Scientist: The target is the type II secretion system protein from Loktanella sp. IMCC34160.

Target sequence: MVVALMPALIGAARGPQERLRALERAEFARSFFDQAEVLGAFAATEGTYEDRFHYTLAASDQPSAGPSRFDSLVALTRLDMTVEDQVYGGRDSFTRVIAHER

Starting nanobody, numbered sequentially: QVQLQESGGGTVQPGGSLKLSCSAAPELYFSAYGMGWFRQAPGQEREFVAGIVLDFGLKYYADSVKGRFTISRDNAMNAVYLQMNSVKAEDTAVYYCAALTELSRLSRPENYAYWGQGTQVTVSS

In silico complex, binder last:
């Protein structure tokens, strides 16, 4: 029965959809980090994007390995992000370290 | 043609609260990357107070206001807000709303092409 097999066929195709959903979460995080870096926005925050991606962001200063005089010119900020897809499910964590002007 | 308009300024006692609003023309609001609040006291340079990234709601604050001020937005109203709590005498200034239409640092006033007229906040006993 074609109708009786459709749940199994849909289930068998779920691997590509699950990969798509994971790529969407990663793309969201990448775009978020890219904009945060360019815009210089490094505050801890929480929100929901487009009623779909619930995210949390933590920001922390990172020590520099360089001389202390150069530490006054450049900061390293670690951004730790969680992304949860409220529509299709799935949750991932992402990290980026950003070097920026103090 | 007014693109950005601030409101809510006034006199407030030290330790008190005040909420500023910035209304933006819809086409500006939905094309901007971010919105910022700046302030200028007499004889001082215009300084960054708080900013918000409109796509993600990501927020950034000057150190001098962290923990006391909160920026927020309402996309239905094309508006951003600055909730000022625990105000101090040094918060007395003209507060400006600005819109960032090029992808650049939120905290630099030279990056903003659109500015409101300003609203006075006075903190006095």
């Amino acid at each position: 029965m074609v109708v009786a097999l459709m749940p199994a066929l849909i289930g068998a195709a779920r691997g590509p959809q699950e990969r798509l959903r994971a790529l969407e979460r990663a793309e969201f995080a990448r775009s978020f980090f890219d904009q945060a870096e360019v815009l210089g926005a490094f505050a801890a925050t929480e929100g929901t994007y487009e009623d779909r991606f619930h995210y949390t962001l933590a920001a922390s200063d990172q020590p520099s390995a360089g001389p202390s005089r150069f530490d006054s010119l450049v900061a390293l900020t670690r951004l730790d992000m969680t992304v949860e897809d409220q529509v299709y499910g799935g949750r991932d964590s992402f990290t980026r370290v950003i070097a920026h002007e103090r | 043609q007014v693109q950005l308009q601030e409101s809510g300024g006034g006199t407030v006692q030290p330790g008190g609260s005040l909420k500023l609003s910035c209304s933006a023309a819809p086409e500006l609001y939905f094309s901007a990357y971010g919105m910022g609040w700046f302030r200028q006291a007499p004889g001082q340079e215009r300084e960054f107070v708080a900013g918000i990234v409109l796509d993600f709601g990501l927020k950034y604050y000057a150190d001098s206001v962290k923990g006391r001020f909160t920026i927020s937005r309402d996309n239905a109203m094309n508006a951003v807000y600055l909730q000022m709590n625990s105000v101090k005498a040094e918060d007395t200034a003209v507060y400006y709303c600005a819109a960032l239409t090029e992808l650049s640092r939120l905290s630099r006033p030279e990056n903003y092409a659109y500015w409101g007229q300003g609203t006075q906040v006075t903190v006095s006993s």

Structures and judgments of whether an edit helps binding are all computed, not measured.

The first trial is L103I. In the binder's CDR3, L103 rests against target V38 and L39. What happens?

Colleague: The modelled interface holds about level, so the starting design remains the current lead. Isoleucine touches the same two residues, and this hydrophobic patch seems to accept either isomer.

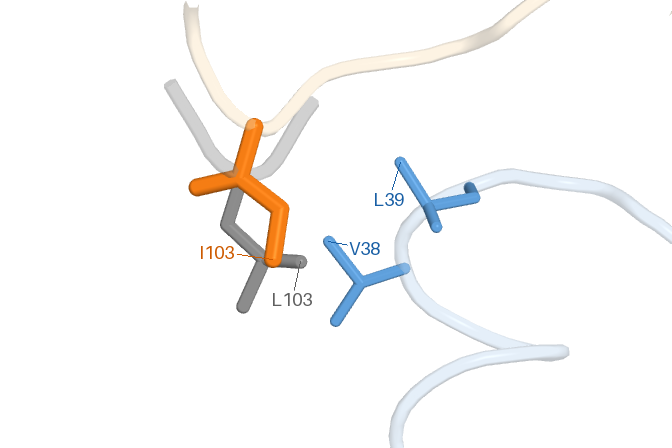
L103I beside target V38 and L39, with the old side chain gray, the new one orange and target residues blue. Dashes in these pictures mark polar contacts in a single prediction; the discussion ignores those that don't recur across predictions.

Scientist: What about V53M? This CDR2 valine touches target L39.

Colleague: It is superior by the score and becomes the current lead. Methionine keeps L39 and adds target Q35 and A36, probably because its longer, flexible chain reaches further along the helix. Binder D55 also meets Q35, while binder L58 trades target A36 for A43.

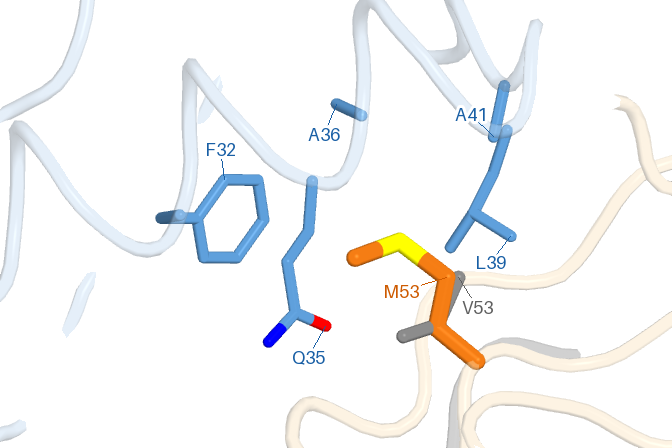
V53M with target F32, Q35, A36, L39 and A41.

Scientist: Next come L103V, R105Y and L106F in CDR3. L103 now contacts target Q35, V38 and L39, and R105 grazes V38, L39, G40 and H100. L106 lies against L39, their backbones hydrogen-bonded.

Colleague: The modelled interface deteriorates sharply, and the current lead stands. The binder has no reliable placement, so there are no new contacts to show which edit matters.

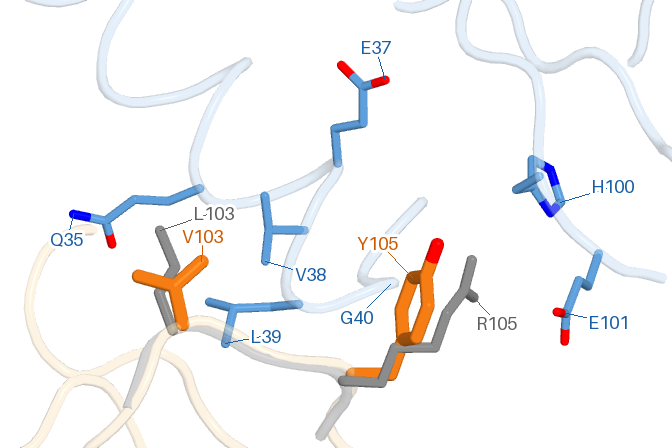
R105Y and L103V, overlaid on the earlier pose, with target Q35, V38, L39 and G40.

Scientist: Suppose R105Y and L106F come with Y33W instead? Y33, in CDR1, only brushes target Q35 and L39.

Colleague: That is far inferior by the score, again without a dependable pose, and is dropped. The two shared edits come under suspicion, but neither has been isolated.

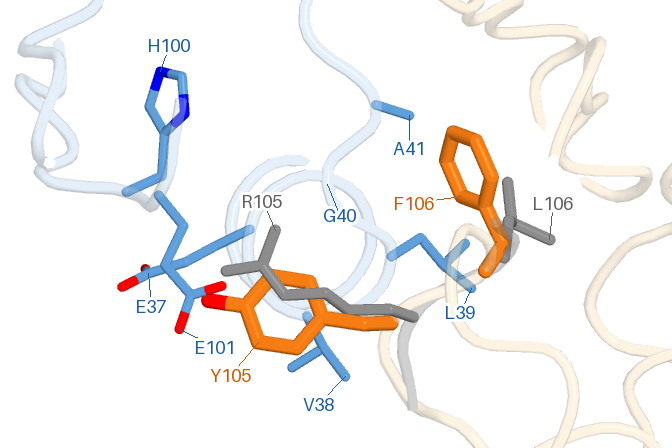
R105Y and L106F near target V38, L39, G40 and A41.

Scientist: How about F56Q, L106I and R108F? In CDR2, F56 nestles among target F28, S31, F32, Q35 and Y49, with a backbone hydrogen bond to Y55. L106 holds target L39, and R108 has no lasting contact.

Colleague: The modelled interface deteriorates greatly, with no trustworthy pose, so none is kept. Polar glutamine would plausibly suit that aromatic cluster poorly, though the other edits could contribute.

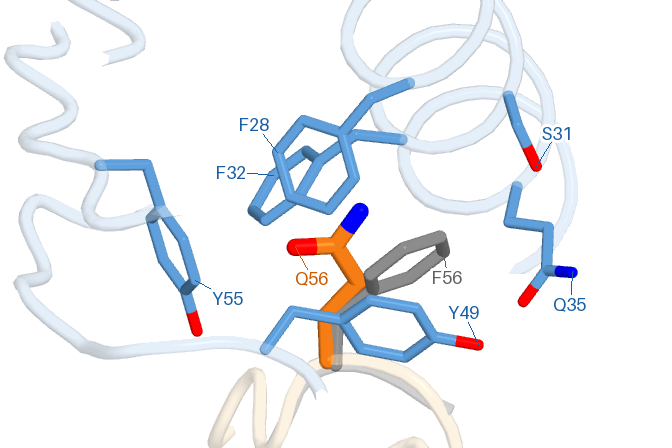
F56Q, overlaid on the earlier pose, among target F28, F32, Q35 and Y49.

Scientist: And L106I alone, changing the leucine that lies against target L39 and bonds to its backbone?

Colleague: Inferior by the score, so leucine stays. The placement is uncertain. Isoleucine branches right beside the backbone, which might disturb that hydrogen bond.

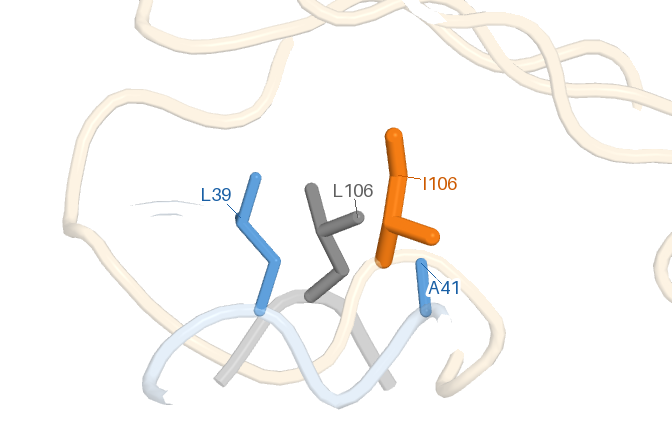
L106I beside target L39 and A41.

Scientist: Then M53F, L100F and L103P. M53 contacts target Q35, A36 and L39, L100 in CDR3 skims L39, and L103 covers Q35, V38 and L39.

Colleague: The modelled interface deteriorates badly, and the current lead is unchanged. No convincing pose emerges. Two rigid rings might crowd target L39, or proline might distort the loop.

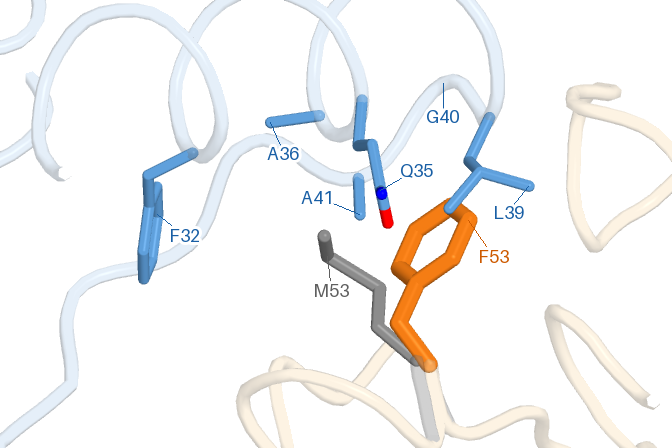
M53F, overlaid on the earlier pose, with target Q35, A36 and L39.

Scientist: What does R105Y do by itself? The arginine makes only glancing contact with target V38, L39, G40 and H100.

Colleague: It is far inferior by the score and is set aside. This edit alone removes any reliable pose in this background, so it could account for both earlier trials containing it. Arginine's faint contacts don't explain why.

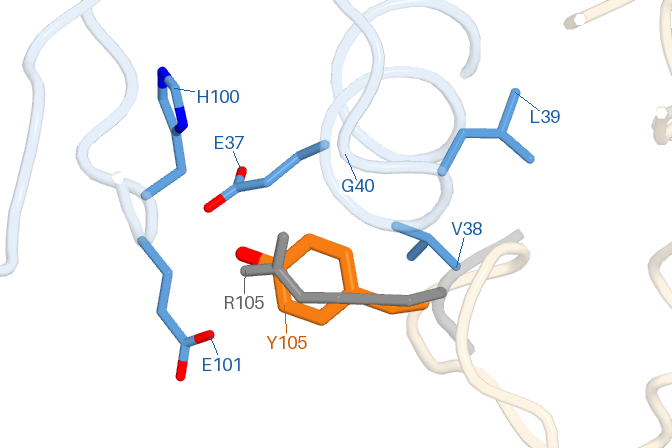
R105Y near target V38, L39, G40 and H100.

Scientist: Now Y33R, S104T and R105N. Y33 brushes target Q35 and L39, S104 in CDR3 brushes V38 and L39, and R105 skims that same stretch.

Colleague: A large deterioration of the modelled interface rules these out. With no settled pose, the cause is unclear, although a new charge near hydrophobic L39 could be unwelcome.

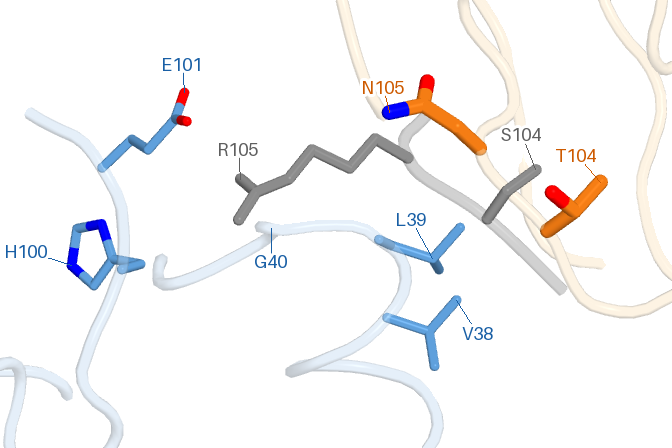
R105N and S104T near target V38, L39 and G40.

Scientist: What about Y33W, L58A and R105Y? Y33 and R105 have those light contacts, while L58 in CDR2 sits against target F32, A41, A43 and T45.

Colleague: The modelled interface improves, and all three enter the current lead. W33 rests on target Q35, and Y105 on L39, G40 and F42. A58 keeps F32 and gains both contact and a backbone hydrogen bond with target Y55. Binder K59 makes a backbone hydrogen bond to target T45, and binder Y60 adds A43 and T45.

Perhaps the smaller alanine lets CDR2 settle closer, in a pose that accommodates both rings. L58A is never tried alone, though, so the gain belongs to the combination.

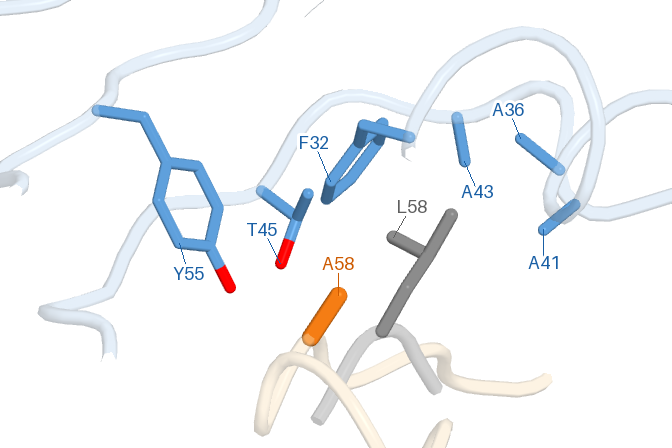
L58A with target F32, A41, A43, T45 and Y55.

Scientist: And L103V on that design? L103 touches target V38 and L39.

Colleague: Superior by the score, so it is carried forward. Valine touches only V38, while binder W33 gains L39. The shorter side chain may leave room for the tryptophan. Its earlier appearance alongside two other edits concealed any such promise.

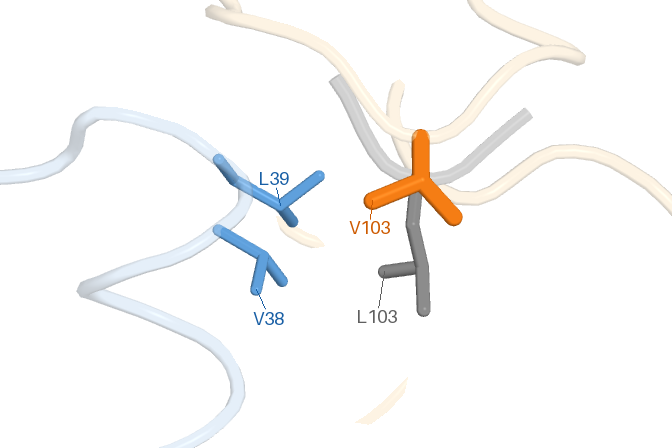
L103V beside target V38 and L39.

Scientist: Next are F56I, L100K and S104D. F56 still occupies the target's aromatic cluster, L100 grazes L39, and S104 grazes V38 and L39.

Colleague: The modelled interface deteriorates steeply, and all three are discarded. No pose is dependable. Losing the ring could matter, as could placing two charges beside a hydrophobic patch.

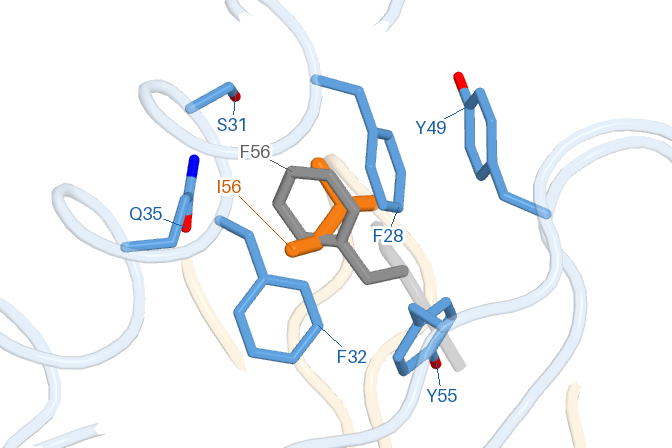
F56I among target F28, F32, Q35 and Y49.

Scientist: How do M53I, G57V and V103Y fare? M53 contacts target Q35 and L39, G57 in CDR2 lightly touches Y55, and V103 meets V38.

Colleague: They are far inferior by the score, leaving the current lead in place and giving no credible pose. Valine might strain a loop shape that glycine permits, or tyrosine might crowd binder W33.

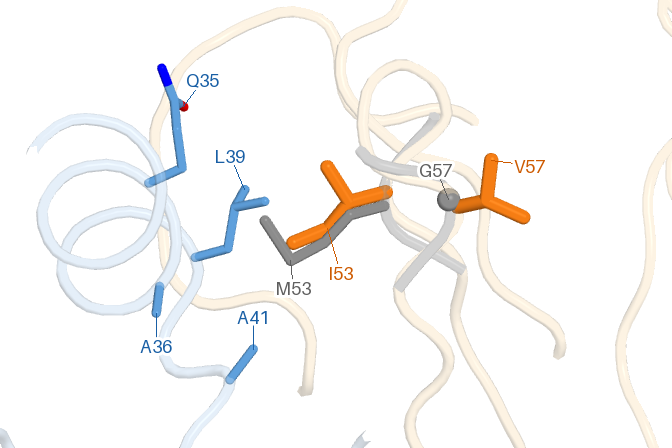
M53I and G57V with target Q35, A36, L39 and A41.

Scientist: Consider G34A, D55S and L106F. G34 in CDR1 has no regular target contact. D55 in CDR2 touches and hydrogen-bonds to target Q35, and L106 retains its side-chain contact and backbone bond with L39.

Colleague: Together they improve the modelled interface and join the current lead. A34 stays off the target, and S55 keeps the Q35 hydrogen bond without a charge. F106 preserves the backbone bond while its ring lies on target G40 and A41. Such small residues plausibly offer room for a flat ring, but no single edit can take the credit.

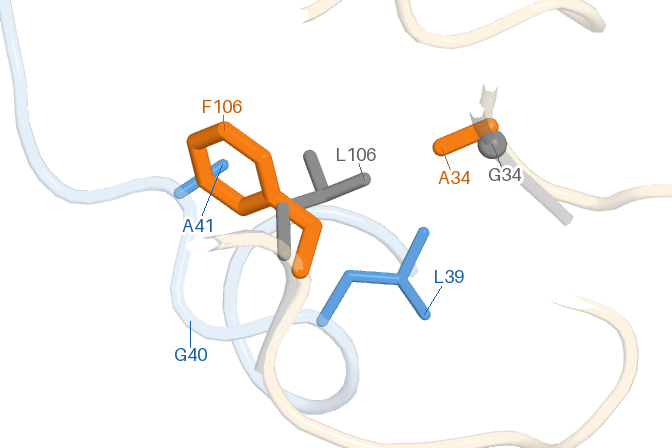
L106F and G34A with target L39, G40 and A41.

Scientist: What of F106W? The phenylalanine covers target G40 and A41 and shares that backbone bond with L39.

Colleague: The result is inferior by the score, so phenylalanine stays. Tryptophan keeps those interactions, adds side-chain contact with L39 and hydrogen-bonds to the G40 backbone. The contacts don't explain the decline, though the larger ring may fit less comfortably.

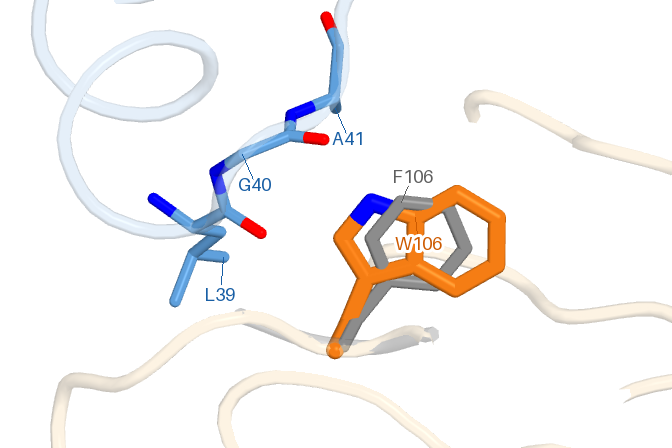
F106W with target L39, G40 and A41.

Scientist: And Y105K? Tyrosine rests on target L39, G40 and F42.

Colleague: The modelled interface deteriorates, and tyrosine is retained. Lysine merely brushes target V38, L39, G40 and E101, and loses F42. In this background, ring packing seems worth more than a positive charge near E101.

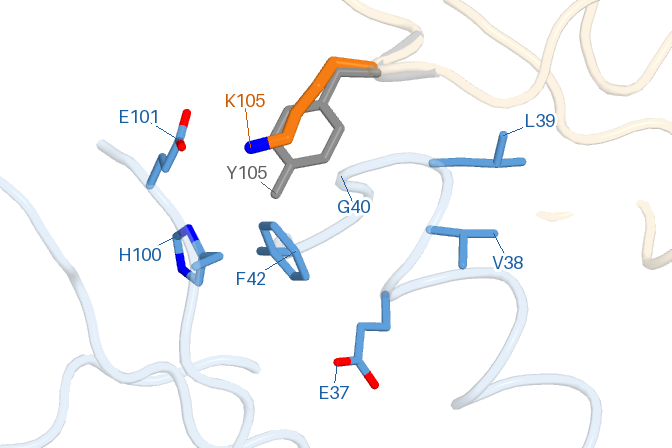
Y105K near target L39, G40, F42 and E101.

Scientist: Then L100K, F106H and R108M. L100 skims target L39, F106 covers G40 and A41 while bonding to L39's backbone, and R108 grazes E101 and R102.

Colleague: That variant is far inferior by the score, lacks a reliable pose and is not kept. Lysine and histidine both add polarity near a hydrophobic surface, a possible cause that this trial cannot isolate.

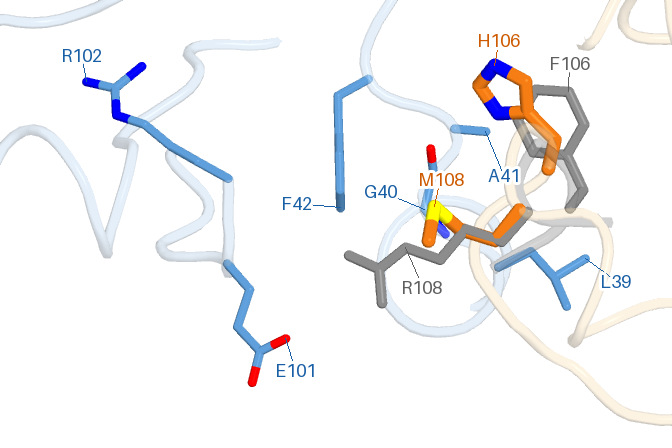
F106H and R108M, overlaid on the earlier pose, near target G40, A41, E101 and R102.

Scientist: Which design is best overall?

Colleague: The current lead, carrying Y33W, G34A, V53M, D55S, L58A, L103V, R105Y and L106F. It is far superior to the start by the score, and its interface is confidently predicted.

Final sequence: QVQLQESGGGTVQPGGSLKLSCSAAPELYFSAWAMGWFRQAPGQEREFVAGIMLSFGAKYYADSVKGRFTISRDNAMNAVYLQMNSVKAEDTAVYYCAALTEVSYFSRPENYAYWGQGTQVTVSS

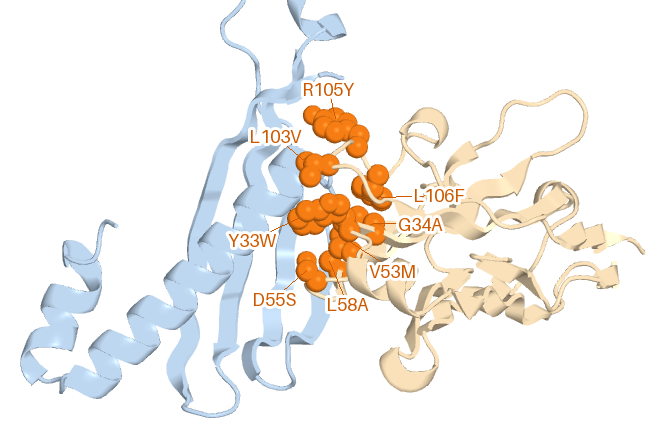
The final complex, with the target pale blue, the binder pale orange and changed side chains as orange spheres.

Scientist: What does this target want from a binder?

Colleague: The predictions favor hydrophobic coverage of two neighboring patches, supported by backbone hydrogen bonds. At one, binder F56 sits among target F28, F32 and Y49. Beside it, a small A58 accompanies backbone bonds to target Y55 and T45, and binder Y60 covers A41, A43 and T45.

At the other, around target V38 and L39, they favor flexible methionine at binder position 53, compact valine at 103, and rings at 33, 105 and 106, with 106 bonded to L39's backbone. Serine at 55 suffices to hydrogen-bond to target Q35. Context matters, since tyrosine at 105 is favored only with W33 and A58 present.

The predictions argue against isoleucine or tryptophan at 106 and lysine at 105. More tentatively, because these edits only come in groups, they discourage removing the ring at 56 or adding charges at 33, 100 and 104.